A tyrosine on a helix, its ring available for packing and its hydroxyl for hydrogen bonding, was the most distinctive residue of this site on the PTS system fructose-like EIIA component of Escherichia coli. Nearby lay a helical face of leucines, methionine and polar residues. The binder was a nanobody, numbered here sequentially along its chain, as is the target. All structures and outcomes below came from computation, and no affinity was measured.

Target sequence: MAALTASCIDLNIQGNGAYSVLKQLATIALQNGFITDSHQFLQTLLLREKMHSTGFGSGVAVPHGKSACVKQPFVLFARKAQAIDWKASDGEDVNCWICLGVPQSGEEDQVKIIGTLCRKIIHKEFIHQLQQGDTDQVLALLNQTLSS

Starting nanobody: EVQLVESGGGLVQPGGSLTLSCAASGSISSIDILAWYRQAPGKKRELVAGITRNGLTLYMDSVKGRFTISRDNAKNSVYLQMNSLRAEDTAVYYCTAVIDREERDDDVDYWGQGTLVTVSS

Modelled complex:
Amino acid sequence: MAALTASCIDLNIQGNGAYSVLKQLATIALQNGFITDSHQFLQTLLLREKMHSTGFGSGVAVPHGKSACVKQPFVLFARKAQAIDWKASDGEDVNCWICLGVPQSGEEDQVKIIGTLCRKIIHKEFIHQLQQGDTDQVLALLNQTLSS
Amino acid sequence: EVQLVESGGGLVQPGGSLTLSCAASGSISSIDILAWYRQAPGKKRELVAGITRNGLTLYMDSVKGRFTISRDNAKNSVYLQMNSLRAEDTAVYYCTAVIDREERDDDVDYWGQGTLVTVSS
Repeated sequence: MAALTASCIDLNIQGNGAYSVLKQLATIALQNGFITDSHQFLQTLLLREKMHSTGFGSGVAVPHGKSACVKQPFVLFARKAQAIDWKASDGEDVNCWICLGVPQSGEEDQVKIIGTLCRKIIHKEFIHQLQQGDTDQVLALLNQTLSS
Repeated sequence: EVQLVESGGGLVQPGGSLTLSCAASGSISSIDILAWYRQAPGKKRELVAGITRNGLTLYMDSVKGRFTISRDNAKNSVYLQMNSLRAEDTAVYYCTAVIDREERDDDVDYWGQGTLVTVSS
């Protein structure tokens, strides 16, 4: 997986529902050239959320999907000023999204990346940096986390 | 507006099979996801299976290998083939639809009225 660049980070996304947020994440993925079809990727993300919320705790969700429209594994980050309901397991609203896409053959990469993020999300300093960092700080944090 | 009508529920023996059908009507060109939920008495409603417009499927663990979801985009219908039915599959089954909402900011889904499946010896 290539390192994240500043174009993978959006600290001021809009929208008040899950559909709107996921659509913006798919648009960012398309604009970065990570996917060939934003609508197909959006549907993948939506369906995954319906099985079990990806709101894993402390204001952070990890929308993710495996799709034939994904060229190679990628990660995006988005933040919103006002948190919204994501049906998170801890009952907290979500204002940070770490979005993951993998190709149809990318299940092993998806499992590894999700596992790494889940281990980090339990640490308050990691959450604080996602919530408060500027683009460069969040970018450095995520690239360090994902370089294993 | 989208209207969803389920059919195919009924009484069946353990180990038996049923096919549920759901026909969508109204503004149907925008349906992204069709799915089946179920709710047993005293239990929370749960997703059973879902399917995207492009045929990507997802199943709850307890039904994998026994249930198959499919959709016919030309007929705007979704089906749930339920095989090897067990007593714990007894529930009201609901068809749901997620529509593509241009510039909308809400998460309103459409739901059918439900069809009862009873698995009993």

Each candidate carried one replacement and was compared with the working design, meaning the best so far.

With phenylalanine in place of Asp100 in CDR3, predicted engagement of the target waned sharply. The aspartate had hydrogen-bonded to target Tyr19, and the ring instead packed against target Tyr19, Leu46 and Lys50. The pose shifted, and despite new contacts elsewhere, binder Asp32 and Ile33 lost contacts with target Tyr19, Gln43 and Leu46. Fitting the ring here may have come at CDR1's expense.

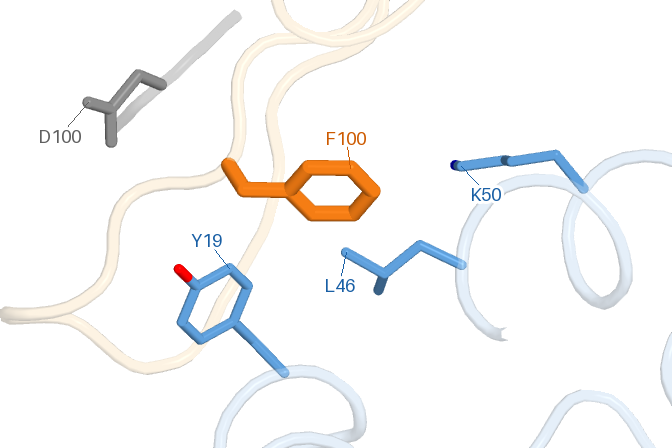
Phenylalanine (orange) in place of Asp100 (gray), with target Tyr19, Leu46 and Lys50 in blue and the old binder laid onto the new pose. Throughout, dashed lines are the polar contacts of just the one model drawn; the text follows the consensus of the predictions, so the two can differ.

Next came lysine in place of Asp107 in CDR3, and computed affinity was greatly lowered. The aspartate had rested against target Gly17 and Ala18 and hydrogen-bonded to the backbone of Ala18 and Tyr19. Lysine cannot accept bonds from backbone amides, a plausible cause, although no reliable pose emerged to check it against.

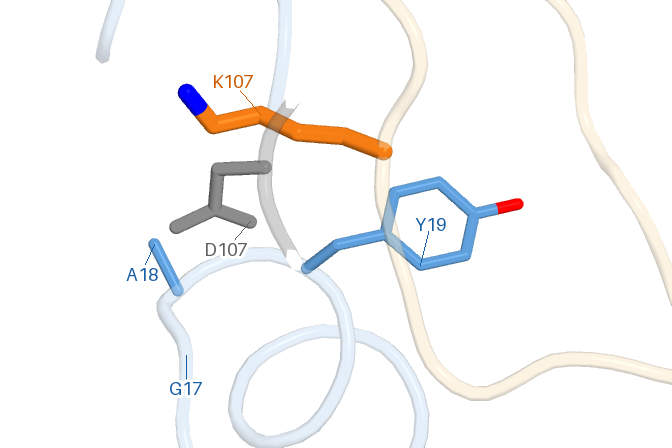
Lysine in place of Asp107, with target Gly17, Ala18 and Tyr19.

With glycine in place of Asp105, also in CDR3, modelled affinity fell steeply. The aspartate had lain against target Gly15 and Asn16, bonding to the latter's side chain and backbone. The new complex could not be placed with confidence. Glycine presumably removed an anchor and loosened the loop.

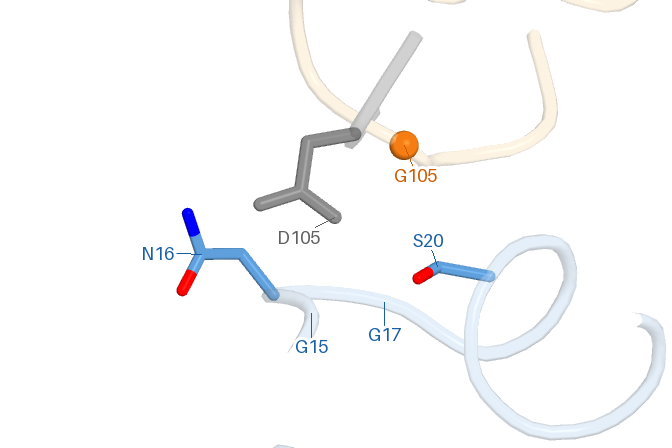
Glycine in place of Asp105, with target Gly15, Asn16, Gly17 and Ser20.

Glutamate in place of Ile33 in CDR1 made predicted engagement far weaker. Isoleucine had sat against target Leu46 and Leu47. The glutamate's position was uncertain, but burying a charge against leucines would be expected to cost hydration with little in return.

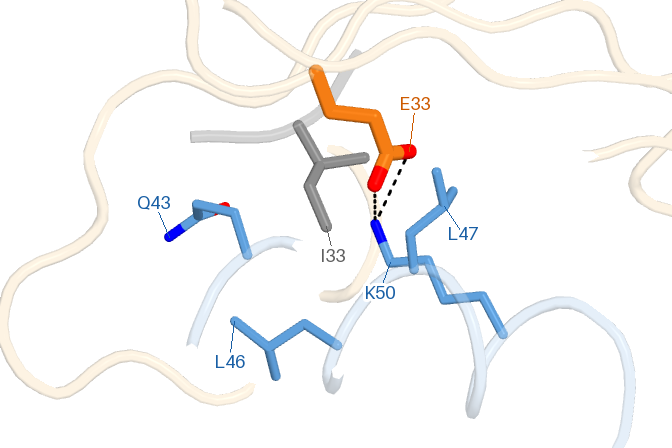
Glutamate in place of Ile33, with target Gln43, Leu46, Leu47 and Lys50.

Another candidate had serine in place of Asp105, and its computed affinity was much lower, with no trustworthy pose. A short, neutral hydroxyl apparently could not reproduce the carboxylate's bonding around target Asn16. Since serine fared poorly too, glycine's flexibility was unlikely to be the whole explanation at this position.

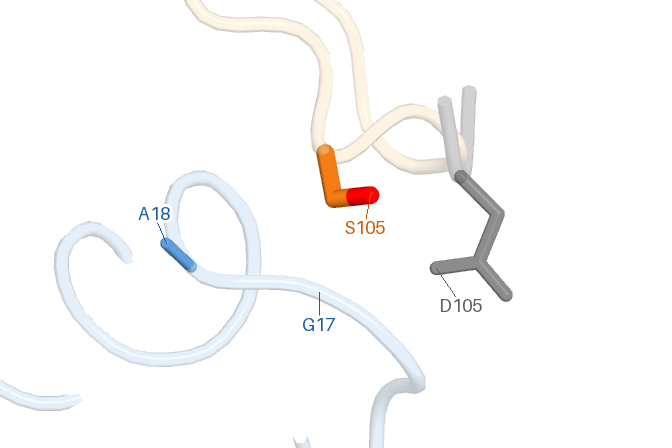
Serine in place of Asp105, with target Gly17 and Ala18 and the old binder laid onto the new pose.

With valine in place of Leu58 in CDR2, predicted affinity stayed about where it was. Both side chains touched target Leu47 and Met51, so a shorter hydrocarbon seemed sufficient for this hydrophobic patch. Leucine was retained.

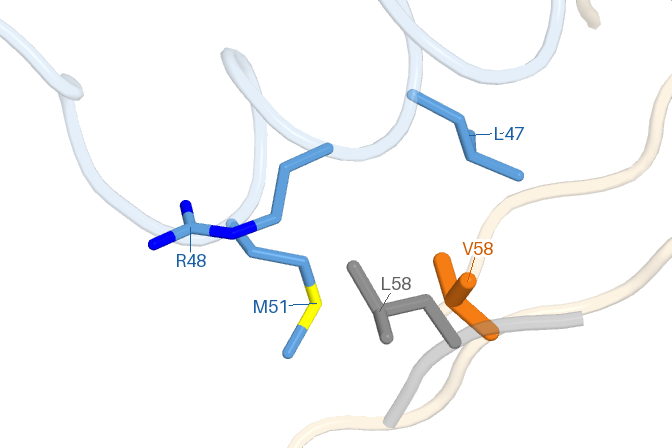
Valine in place of Leu58, with target Leu47, Arg48 and Met51.

Tyrosine in place of Leu58 left modelled engagement essentially unchanged. The ring covered the same target Leu47 and Met51, while binder Ile33 reached target Lys50 and binder Asn54 bonded to target Gln40. The extra contacts brought no evident benefit, and the position appeared tolerant of size.

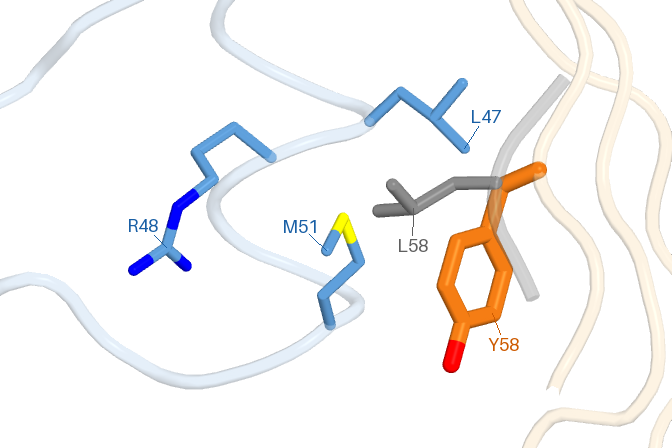
Tyrosine in place of Leu58, with target Leu47, Arg48 and Met51.

Then came leucine in place of Ile99 in CDR3, which lowered predicted affinity greatly. Either residue only grazed target Tyr19, so direct contacts did not explain the drop. Elsewhere, binder Asp32 and Val98 lost contacts with that tyrosine and framework Leu47 left target Lys50, while contacts formed with target His39 and Gln40. Altered branching may have reshaped the loop. The starting nanobody remained the working design.

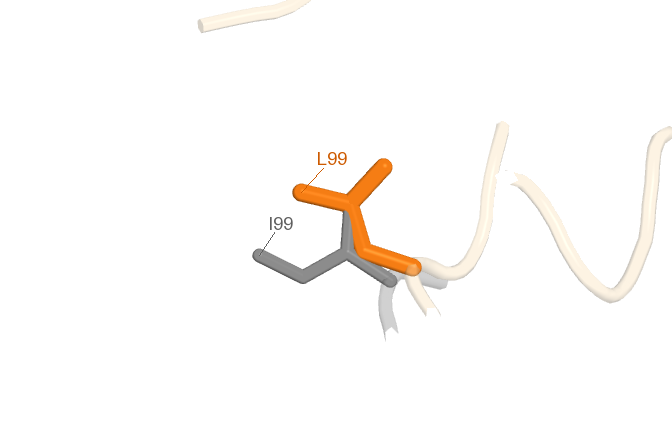
Leucine in place of Ile99, with no target residue close enough to be drawn.

With glutamate in place of Leu56 in CDR2, predicted affinity rose. Leucine had leaned on target Thr44 and Leu47. Glutamate hydrogen-bonded to target Gln40, Thr44, Ser67 and Gln104 and to the backbone of Ala68, suggesting that this donor-rich corner suited a long polar side chain. Binder Asp32, Val98 and Asp100 gave up contacts with target Tyr19, while the backbone of binder Arg101 gained one. This candidate became the working design.

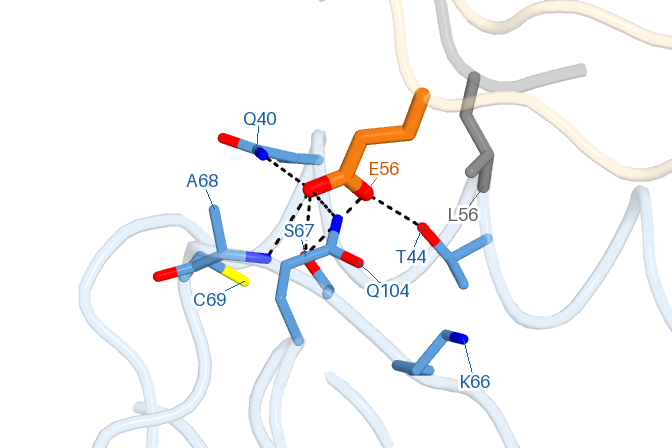
Glutamate in place of Leu56, with target Gln40, Thr44, Ser67, Ala68 and Gln104.

With histidine in place of Glu56, computed engagement waned. The ring merely brushed target Thr44 and Leu47, and the glutamate's hydrogen bonds disappeared. The earlier contacts with target Tyr19 returned but evidently did not compensate. Histidine was probably too short or rigid to reach the same partners, and glutamate stayed.

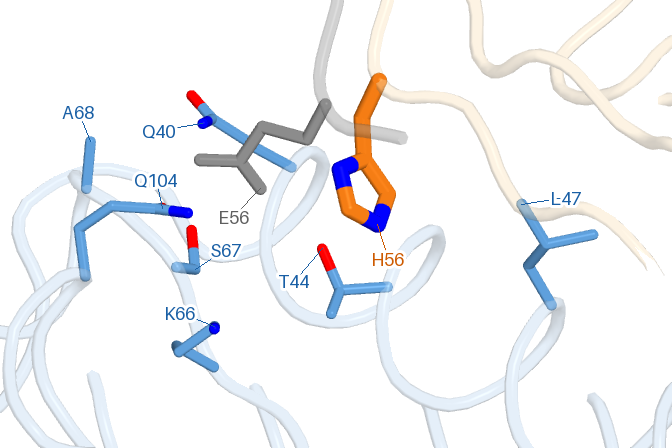
Histidine in place of Glu56, with target Gln40, Thr44, Leu47, Ser67 and Gln104.

The next candidate put tyrosine in place of Ile33, and modelled affinity was lowered by a wide margin. Tyrosine still met target Leu46 and Leu47, and binder Asp32 even gained contacts, but binder Met60 parted from target Met51 and binder Arg101 lost its bond to target Tyr19. These changes hardly accounted for so large a loss. Taken with the glutamate result, it suggested that position 33 needed a compact, nonpolar shape.

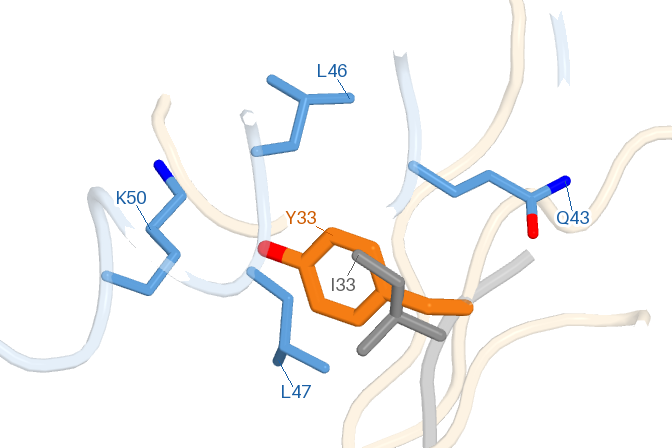
Tyrosine in place of Ile33, with target Gln43, Leu46, Leu47 and Lys50.

With tryptophan in place of Gly50 in CDR2, predicted affinity fell drastically. Glycine had made only glancing contact with target Leu47, and the variant gave no dependable pose. There may simply have been no room for an indole, so sparse contact need not mean a fillable cavity.

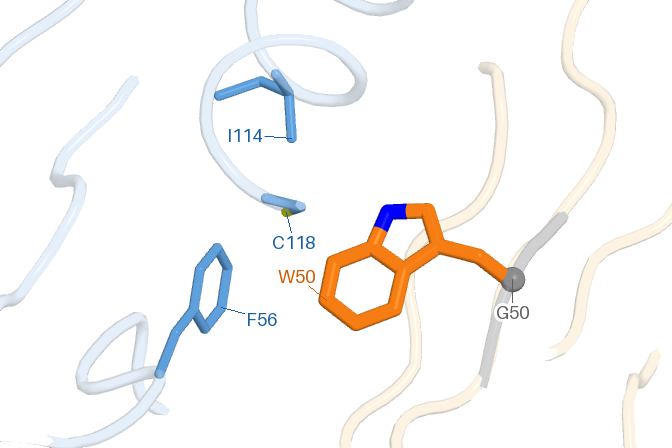
Tryptophan in place of Gly50, with target Phe56, Ile114 and Cys118 and the old binder laid onto the new pose.

For proline in place of Asn54 in CDR2, expected engagement persisted about unchanged. Both residues rested on target Gln40. Binder Asp100 and Glu102 gained contacts while Glu56 and Arg101 lost some, possibly an even trade. The loop appeared to tolerate proline's rigidity, but asparagine was kept.

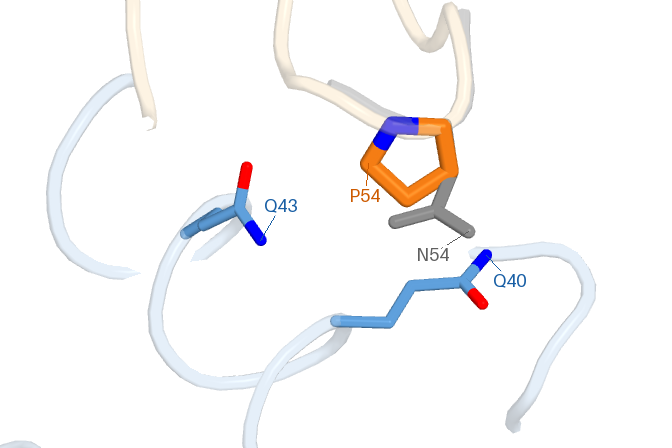
Proline in place of Asn54, with target Gln40 and Gln43.

Glutamine in place of Glu56 followed, and computed affinity was neither clearly raised nor lowered. The amide kept a hydrogen bond to target Thr44 and found the backbone of target Lys66. Its network was smaller, but binder Asp32, Val98 and Asp100 regained contacts with target Tyr19. Reach and hydrogen bonding therefore seemed to matter more than charge. The working design kept glutamate.

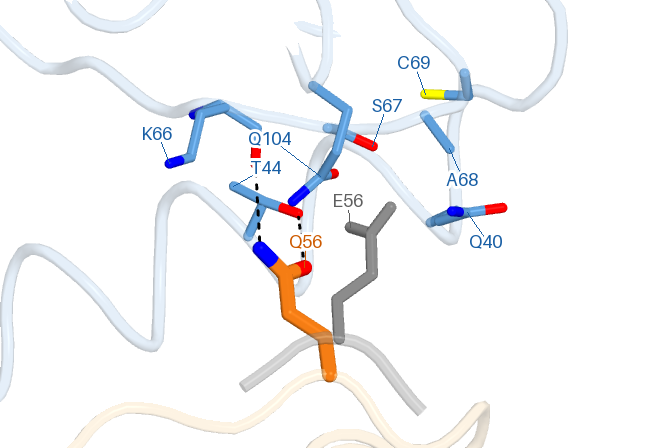
Glutamine in place of Glu56, with target Gln40, Thr44, Lys66, Ser67 and Gln104.

With serine in place of Arg53 in CDR2, predicted affinity rose slightly. Arginine had bonded to target Gln43 only through its backbone. Serine preserved that bond and added one from its hydroxyl, probably because a short side chain suited so close a partner. Binder Asp100 also picked up contacts with target Tyr19 and His39. Ser53 joined Glu56 in the working design.

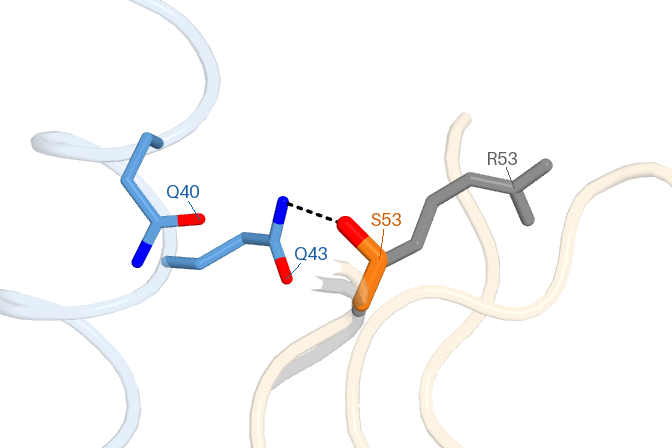
Serine in place of Arg53, with target Gln40 and Gln43.

With aspartate in place of Asn54, modelled engagement held roughly steady. Each residue packed against and hydrogen-bonded to target Gln40, so the added charge seemed to matter little. Binder Asp32 and Asp105 gained contacts as Glu56 and Asp100 lost some, and the replacement was not carried forward.

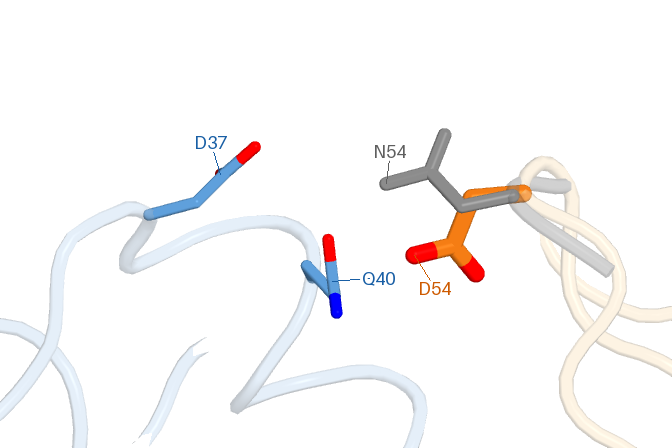
Aspartate in place of Asn54, with target Asp37 and Gln40.

Phenylalanine in place of Asp100 was then tried alongside Ser53 and Glu56, and predicted affinity was raised. Aspartate had bonded to target Tyr19 and touched His39, whereas the ring nestled among target Tyr19, His39, Leu42, Gln43 and Leu46. Binder Asp32 gained bonds to target Gln43 and binder Leu58 reached target Arg48, though binder Ser53 and Asn54 lost some hydrogen bonding.

The same replacement had done very poorly in the starting nanobody, where the ring lay toward target Lys50 and CDR1 lost contacts. The altered CDR2 may have favored a pose that let the ring settle toward target His39 and Leu42, although no variant separated the parts Ser53 and Glu56 played in this. Phe100 entered the working design.

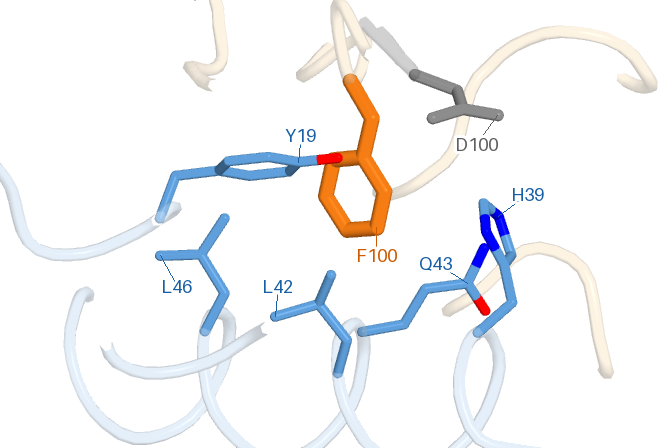
Phenylalanine in place of Asp100, with target Tyr19, His39, Leu42, Gln43 and Leu46.

With methionine in place of Asp107, computed affinity stayed about level. By now the aspartate lay against target Leu46 and formed a salt bridge with target Lys50. Methionine gave up the bridge and packed against target Tyr19 and Leu46, while binder Ser53 and Asn54 recovered their bonds. An acid thus seemed dispensable here in this background, though it was retained.

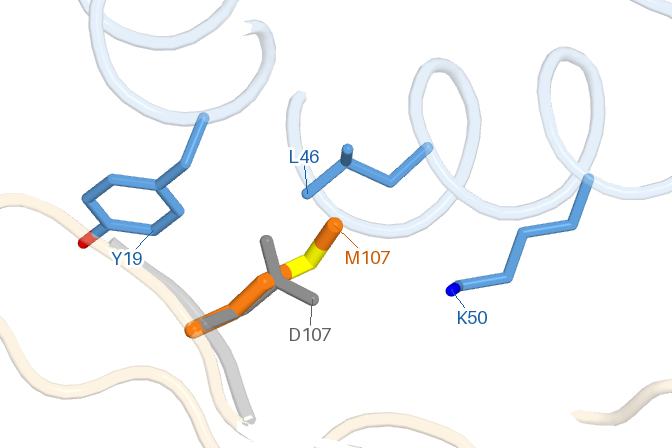
Methionine in place of Asp107, with target Tyr19, Leu46 and Lys50.

With tryptophan in place of Glu102 in CDR3, predicted engagement persisted much as before. Glutamate had offered a hydrogen bond to target Tyr19 and a salt bridge to target Lys23. Tryptophan lay against target Lys23, His39 and Leu42 and bonded to that lysine through its backbone, while binder Asp107 lost its salt bridge. Added packing apparently just offset the lost polar contacts, and glutamate stayed.

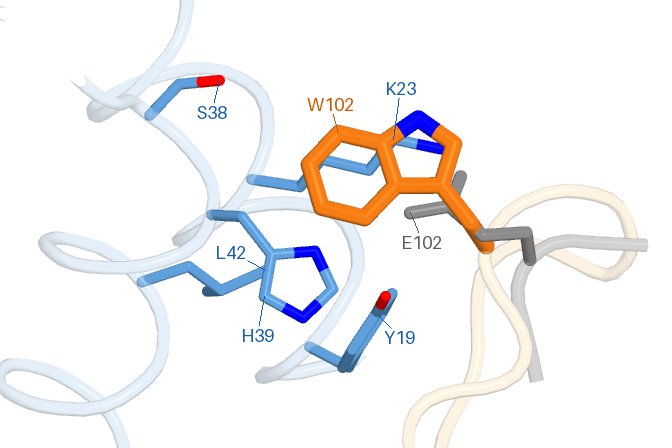
Tryptophan in place of Glu102, with target Tyr19, Lys23, Ser38, His39 and Leu42.

The best design overall had serine in place of Arg53, glutamate in place of Leu56 and phenylalanine in place of Asp100. Its predicted binding was far better than the starting nanobody's, and its interface was modelled with confidence.

Final nanobody: EVQLVESGGGLVQPGGSLTLSCAASGSISSIDILAWYRQAPGKKRELVAGITSNGETLYMDSVKGRFTISRDNAKNSVYLQMNSLRAEDTAVYYCTAVIFREERDDDVDYWGQGTLVTVSS

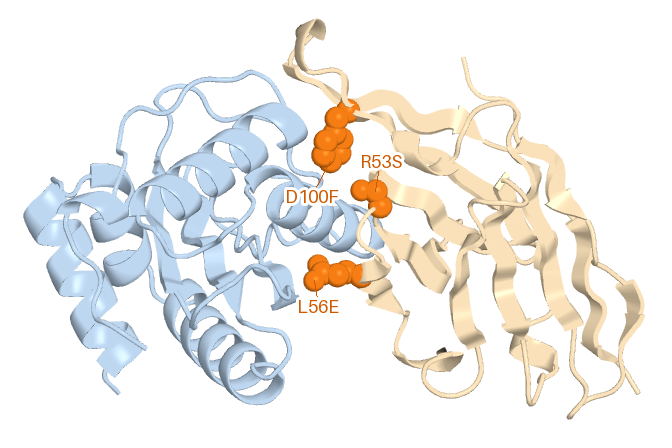
The whole final complex, with the target pale blue, the binder pale orange and the side chains that differ from the start as orange spheres.

Taken together, the predictions favored a hydrophobic center surrounded by polar contacts. The center used a compact aliphatic residue at binder position 33 against target Leu46 and Leu47, and leucine, valine or tyrosine at 58 against target Leu47 and Met51. An aromatic ring at 100, between target Tyr19 and the neighboring helical face, helped only with the revised CDR2.

Around that center, the models preferred a long hydrogen-bonding side chain, glutamate or glutamine, at 56 near target Thr44, and slightly preferred serine at 53, which shared target Gln43 with binder Asp32. In the final model, CDR3 acids at 102 and 105 paired with target Lys23, and those at 107 and 109 with target Lys50, although 102 and 107 could each trade charge for packing. The predictions argued against glutamate or tyrosine at 33, tryptophan at 50, leucine or histidine at 56 and, at least in the starting background, leucine at 99, glycine or serine at 105 and lysine at 107.